Our starting design is an antibody Fv that sits across helices, strands and loops of a DUF952 domain-containing protein from Propionibacteriaceae. Every structure and outcome here is a computed prediction, untested by experiment.

Here is the target: MNDFLPLWHIAHRADWEAALADGVYLHSTRGRTLGEEGFIHCSYPHQIGVVARTFYADDPEPLVILEIDRTKLGATKVRVESVEGVGYPHLYGPLPTAAVELMRALAFDEDGALMLGDPEDPATGEPPVEDDPIKEMFSAGS

And here is the starting design: VH: QITLKESGPTLVKPTQTLTLTCTVSGFPLKYYIVNWIRQPPGKALEWLGVIYTNNAAAYNAAFMSRLTITKDNSKNQVVLTMNNMDPVDTATYYCARTSTTSGEFGFDYWGQGTLVTVSS VL: DIQMTQSPSSLSASVGDRVTITCKASQDIGIEVAWYQQKPGKAPKLLIYDASRRQTGVPDRFSGSGYGTDFTFTISSLQPEDIATYFCQQLGSEFITFGQGTKLEIK

Predicted complex (target, then binder):
């Protein structure tokens, strides 16, 4: 069951944008690299709130959630590892930027509530327009 | 403008298969998460399962042996299939969208619900 | 699975009264609780998320609080249109569960 769930990763937007030029993303939890950690820390959708609050609530940098298609990870393996009795997906290897299907801004308001933005195309940061012509019209200023 | 609407109402005989269609509008189904929930008459809400943006589904363990959730993004439809229906499955069935703006993923938009009656 | 034990199961109060409903989670879920209002024959409506935040358009007489396992929902001054059943929902795990509900009636 969980082997097919979407994998989510919280990234600094700037790190993601830099990764687009290279075709691979090599960061892990806030301020740590894949090389330093040995894996990229990910979560399932229902876990994103705890991860965001634990590691990113005081992070001043713009944040995004990367929604990862695990079938596009190439040689990178997913291993589910327990942290205090809860399994978290870890990527043992680089994240190909082509494996990221969707991106959303992530922010906290002053009370610490998690706020997710509308869907963005990971390559451009613009709304994904192909599946909602009504939304595309409004986004294009029509 | 955001709406979800379940097909029905439906009368099903014991042992038959239930199929419900949730038709959505006002948001692009491909990029949002949709849940199925039911409520037996006079009883609590029961979460049945969810379908994610990548078409993977997850199910309440109590139902997973007979429950399938699928979707067709081009038709804006999410489909619930539940095999081997029993009179205890009589309930109002809802589809609901997981919020992306109400913090930790409450269900911000619900369908009006559809009554499913299972009796001979 | 995380169980939500909601109390009371029913409650009768007068217009203007302060009403309090509680949910207790079987394990620590931080702030990952939502509260819903369900009027007869209607779908639930989200009122409170993240334990304490009001959904857009929800009157400020509705509030929530709590952290960990103990959560409280309050109506500060009951109005006639608040007749409904109220449910908590835990969002702290993959498997979503609801409290059994509190039926609120006006004397």
């Amino acid at each position: 069951m969980n082997d097919f769930l979407p994998l989510w990763h919280i990234a600094h937007r700037a790190d993601w944008e830099a990764a687009l030029a290279d075709g691979v993303y090599l960061h892990s939890t806030r301020g740590r690299t894949l090389g330093e950690e040995g894996f990229i820390h990910c979560s399932y959708p229902h876990q994103i709130g705890v991860v965001a609050r634990t590691f990113y609530a005081d992070d001043p940098e713009p944040l995004v959630i990367l929604e990862i298609d695990r079938t596009k990870l190439g040689a990178t393996k997913v291993r589910v590892e327990s942290v205090e009795g809860v399994g978290y997906p870890h990527l043992y290897g680089p994240l190909p930027t082509a494996a990221v299907e969707l991106m959303r801004a992530l922010a906290f308001d002053e009370d610490g509530a998690l706020m997710l933005g509308d869907p963005e195309d990971p390559a451009t940061g613009e709304p994904p327009v192909e599946d909602d012509p009504i939304k595309e019209m409004f986004s294009a200023g029509s | 403008q955001i709406t979800l609407k379940e097909s029905g109402p439906t009368l099903v005989k014991p042992t038959q298969t239930l199929t419900l269609t949730c038709t959505v509008s006002g948001f692009p189904l491909k990029y949002y998460i949709v849940n199925w929930i039911r409520q037996p008459p006079g009883k609590a809400l029961e979460w049945l399962g969810v379908i994610y943006t990548n078409n993977a589904a997850a199910y309440n363990a109590a139902f997973m042996s007979r429950l399938t959730i699928t979707k067709d993004n081009s038709k804006n439809q999410v489909v619930l299939t539940m095999n081997n229906m029993d009179p205890v499955d009589t309930a109002t069935y809802y589809c609901a969208r997981t919020s992306t703006t109400s913090g930790e993923f409450g269900f911000d938009y619900w369908g009006q619900g559809t009554l499913v009656t299972v009796s001979s | 699975d995380i169980q939500m034990t909601q109390s009371p199961s029913s409650l009768s109060a007068s217009v203007g009264d302060r009403v309090t409903i509680t949910c207790k989670a079987s394990q620590d879920i931080g702030i990952e609780v939502a509260w819903y209002q369900q009027k007869p024959g209607k779908a639930p409506k989200l009122l409170i998320y993240d334990a304490s935040r009001r959904q857009t358009g929800v009157p400020d007489r509705f509030s929530g609080s709590g952290y960990g396992t103990d959560f409280t929902f309050t109506i500060s001054s009951l109005q006639p249109e608040d007749i409904a059943t109220y449910f908590c929902q835990q969002l702290g795990s993959e498997f979503i569960t609801f409290g059994q509900g509190t039926k609120l009636e006006i004397k």

Binder residues carry H: or L: for the heavy or light chain, and target residues have no prefix. Numbering runs sequentially along each chain, not by an antibody scheme.

CDR-H1 lies against the target's P119, CDR-H2 covers its N-terminal stretch, and CDR-H3 sets H:F105 against W8, I48 and L116. Nearby, H:E104 and L:E32 form salt bridges with R53. Each candidate is made from the best design so far, which we'll call the template.

We begin with H:G103A in CDR-H3, where the glycine shares a backbone hydrogen bond with L114. The replacement leaves us with a predicted binder about as good as before, so the template stays. Alanine rests against L114 and L116, but that hydrogen bond goes, as do the bond from H:T100 to L116 and the contact of H:I33 with W8. New packing may roughly repay those losses.

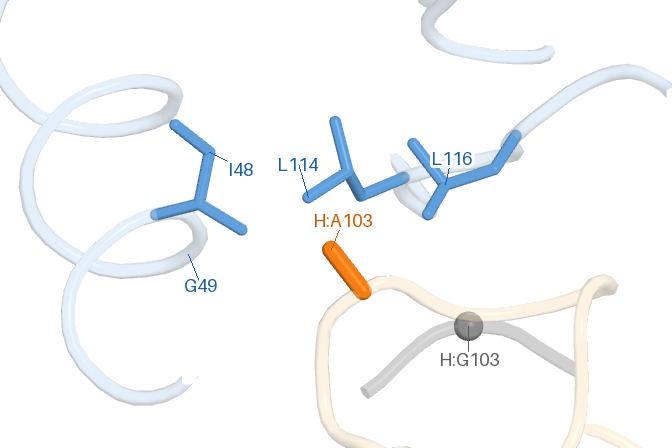
H:G103A, with the old binder overlaid on the new pose, shows the old residue in gray, the new in orange, and target I48, G49, L114 and L116 in blue. Here and below, any dashes link polar atoms that lie close in one sampled model; the text counts only contacts that most of the models share.

Next is H:Y52I, in CDR-H2, where the tyrosine lies against L5, P6 and P45. The predicted effect on the binder's hold? Far looser. The candidate cannot be placed reliably on the target. Aromatic rings stack well on prolines, and a shorter, branched isoleucine probably cannot cover the same surface.

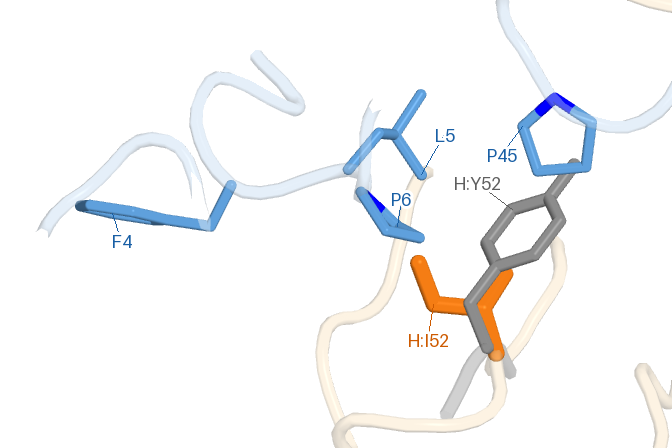
H:Y52I is shown with target F4, L5, P6 and P45.

In CDR-L3, L:S93N replaces a serine that only grazes H46. Scoring suggests essentially unchanged binding, and we keep serine. Asparagine grazes H46 too, while H:T101 picks up a contact with M115. This peripheral position seems content with either polar side chain.

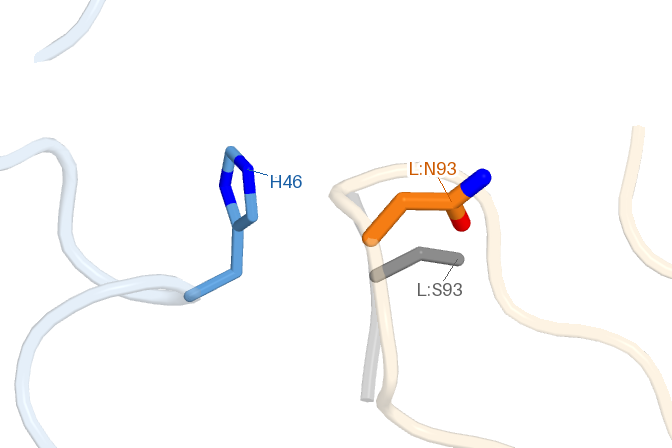
L:S93N appears beside target H46.

Now take H:Y32V in CDR-H1, whose tyrosine leans on P119. So, candidate versus template: the candidate is expected to bind more weakly. No dependable pose emerges, though valine may simply be too short to stand in for a ring against that proline.

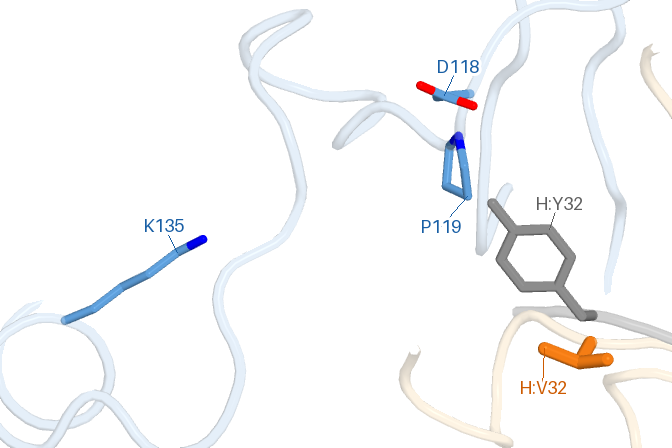
H:Y32V is drawn with target D118, P119 and K135.

H:T100F changes a CDR-H3 threonine whose backbone hydrogen-bonds to that of L116, in a target strand. Against the template, it loses heavily on predicted affinity. Its placement becomes uncertain, perhaps because a bulky ring is hard to accommodate where the backbones meet.

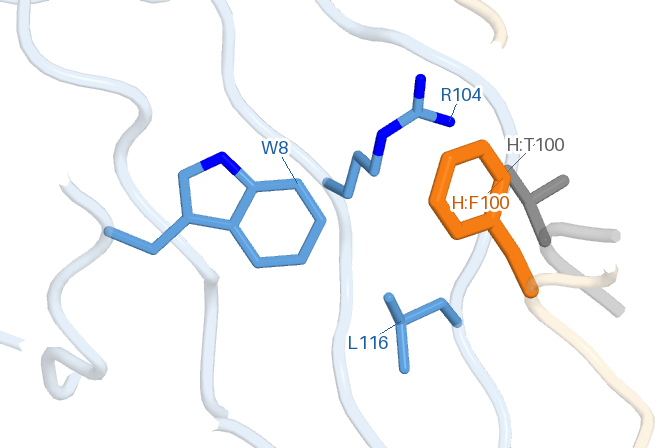
H:T100F is shown among target W8, R104 and L116.

H:Y32L returns us to the tyrosine on P119. This replacement leaves the binder weaker in the prediction. Leucine finds no lasting contact, and the binder shifts, gaining a hydrogen bond from the H:A57 backbone to N2. Taken with valine, this suggests that hydrophobicity alone cannot replace tyrosine's flat ring or its hydroxyl.

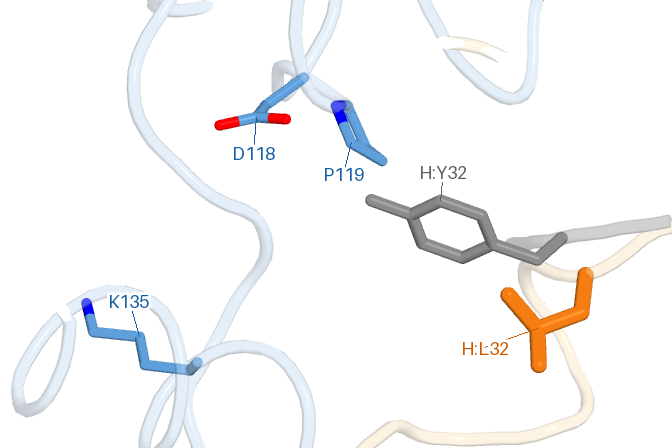
H:Y32L appears with target D118, P119 and K135.

Next door is H:Y31L. This tyrosine nestles against L102, P119 and P128, and its backbone hydrogen-bonds to R104. The modelled effect is a much looser hold. There is no trustworthy pose to inspect, but leucine plausibly lacks the reach and broad face to span this proline-rich patch.

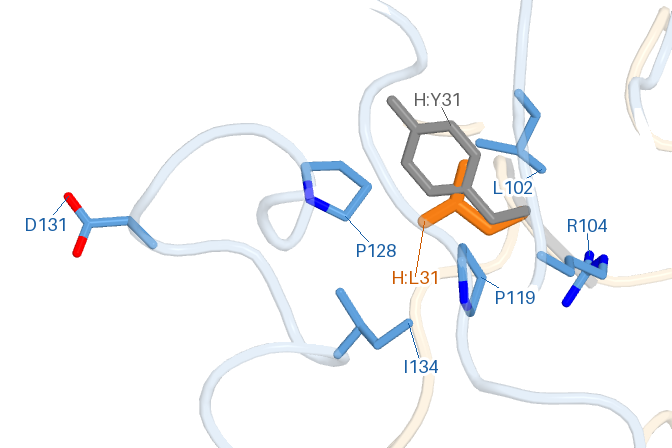
H:Y31L is drawn with target L102, R104, P119, P128, D131 and I134.

With H:G103V, we revisit the glycine bonded to the L114 backbone. Scoring points to poorer predicted binding. Valine touches I48, L114 and L116, but the pose moves and the backbone bonds to L114 and L116 disappear. H:I33 also leaves W8, and H:F105 leaves I48. Where alanine breaks even, a branched side chain apparently displaces more than it contributes.

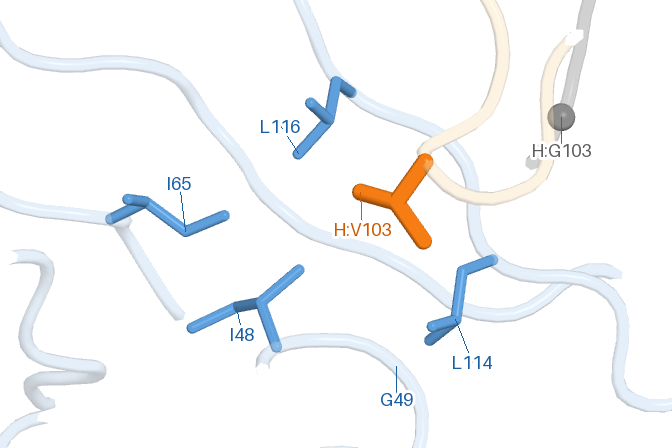
H:G103V, with the old binder overlaid on the new pose, is shown with target I48, G49, I65, L114 and L116.

What about H:P28S? This CDR-H1 proline has no persistent contact with the target. Candidate versus template, then: the candidate's computed binding is weaker. Its pose is unresolved, and contacts don't explain the result. Proline restricts the backbone, so it may help hold H:Y31 and H:Y32 in position.

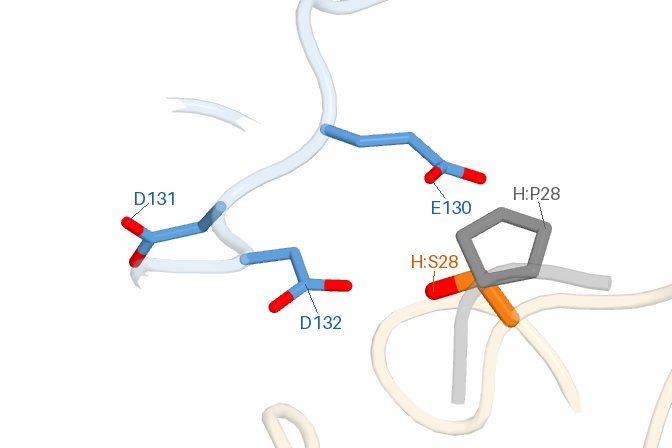
H:P28S appears with target E130, D131 and D132.

H:A58S adds a hydroxyl to a CDR-H2 alanine that just brushes M1 and L5. Against the template, this candidate wins on predicted affinity, and it becomes our new template. Serine still brushes L5, the pose shifts, and L:E94 comes away from H46. No new bond from the serine accounts for the gain, which might reflect how the loop seats itself.

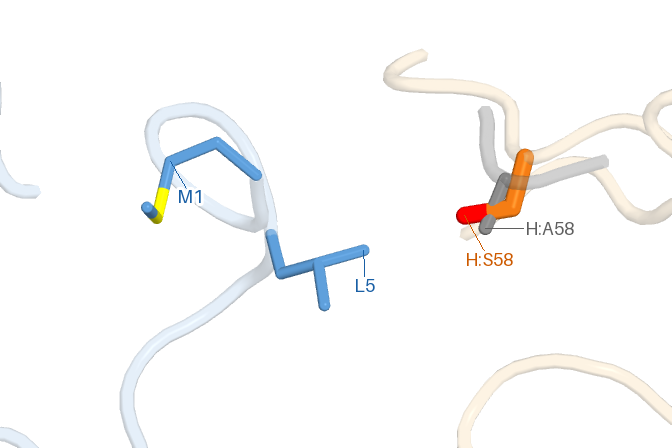
H:A58S is shown beside target M1 and L5.

In the same loop, H:N55G removes an asparagine side chain that has no stable partner on the target. This leaves a binder predicted to be stronger, so the template now carries H:N55G/H:A58S. Glycine has no stable partner either, although L:E94 trades a contact with L5 for its earlier one with H46. Glycine allows unusual backbone angles and may ease the turn beside H:N54 and H:A56, which both meet F4.

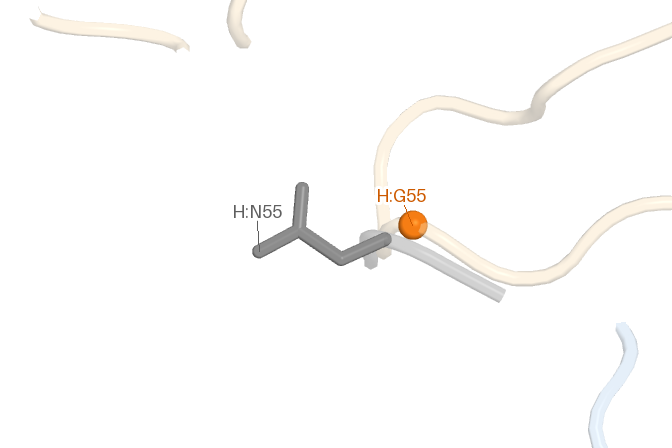
H:N55G is shown with no target residue near enough to draw.

Now comes H:T100G, stripping the side chain from the threonine paired with the L116 backbone. The expected effect on the hold: looser. Glycine's backbone bonds to R104 instead of L116. The added flexibility may let the loop slip away from the strand.

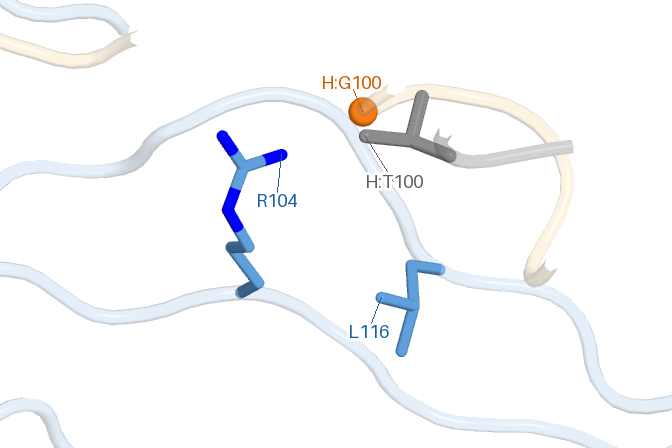
H:T100G is drawn with target R104 and L116.

H:T100Q gives that same partner of L116 a longer polar side chain. Scoring predicts far poorer binding. Glutamine keeps the backbone bond and even adds a hydrogen bond to R104, but the pose shifts. Those contacts alone don't explain the drop. Since phenylalanine, glycine and glutamine all fall short, threonine's compact, branched shape probably steadies the loop without crowding the target.

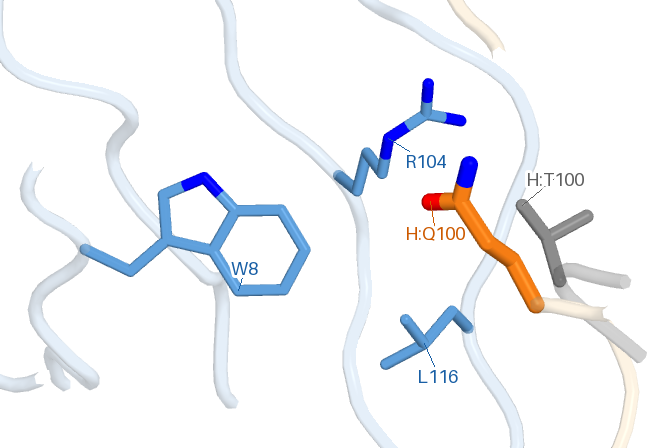
H:T100Q appears among target W8, R104 and L116.

H:Y31F takes only the hydroxyl from the tyrosine that meets L102, P119, P128 and R104. So, set beside the template, the candidate is predicted to bind more weakly. Yet phenylalanine keeps those contacts and adds E130, while H:K30 gains a salt bridge with D131. The contacts offer no clear cause. Leucine's larger loss, on the earlier template, suggests that the ring does much of the work and the hydroxyl also helps.

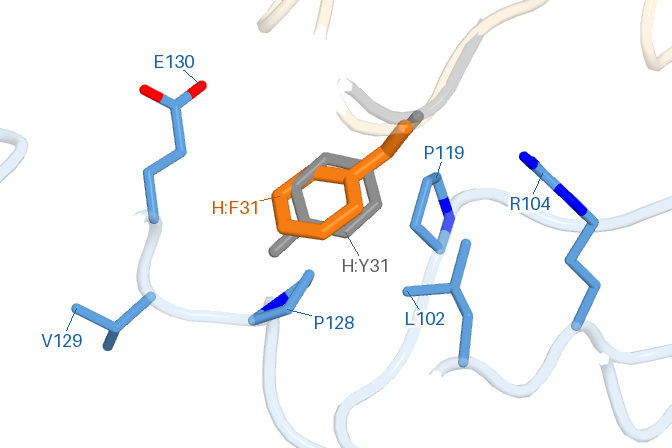
H:Y31F is shown with target L102, R104, P119, P128, V129 and E130.

The best design overall is therefore H:N55G/H:A58S. It is predicted to bind far better than the start, with moderate confidence in its modelled interface.

Here is its sequence: VH: QITLKESGPTLVKPTQTLTLTCTVSGFPLKYYIVNWIRQPPGKALEWLGVIYTNGAASYNAAFMSRLTITKDNSKNQVVLTMNNMDPVDTATYYCARTSTTSGEFGFDYWGQGTLVTVSS VL: DIQMTQSPSSLSASVGDRVTITCKASQDIGIEVAWYQQKPGKAPKLLIYDASRRQTGVPDRFSGSGYGTDFTFTISSLQPEDIATYFCQQLGSEFITFGQGTKLEIK

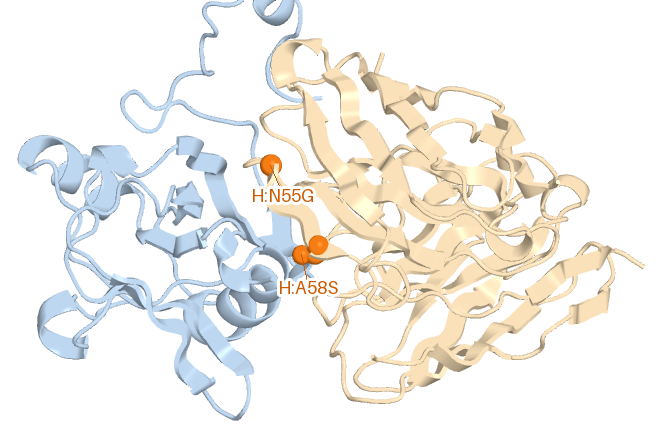
The whole final complex shows the target in pale blue and the binder in pale orange, with side chains that differ from the start as orange spheres.

What, then, does this target want? The predictions favor tyrosines against its proline-bearing patches: H:Y31 on L102, P119 and P128, and H:Y52 on L5, P6 and P45. They favor threonine at H:100, its backbone paired with L116, and little bulk at H:103. They also favor keeping H:P28 and H:Y32, though neither is among the final design's main contacts. The gains come from small residues at the margin of the CDR-H2 contact, glycine at H:55 and serine at H:58.

Other contacts persist but are never probed by a replacement. H:F105 covers hydrophobic W8 and I48, H:T53 and H:N54 hydrogen-bond to E67 and the F4 backbone, and acidic H:E104 and L:E32 pair with R53.

The predictions argue against swapping the CDR-H1 and CDR-H2 tyrosines tested here for aliphatic residues, dropping the hydroxyl of H:Y31, and crowding or loosening CDR-H3 where it meets the target's strand, even when doing so adds a contact.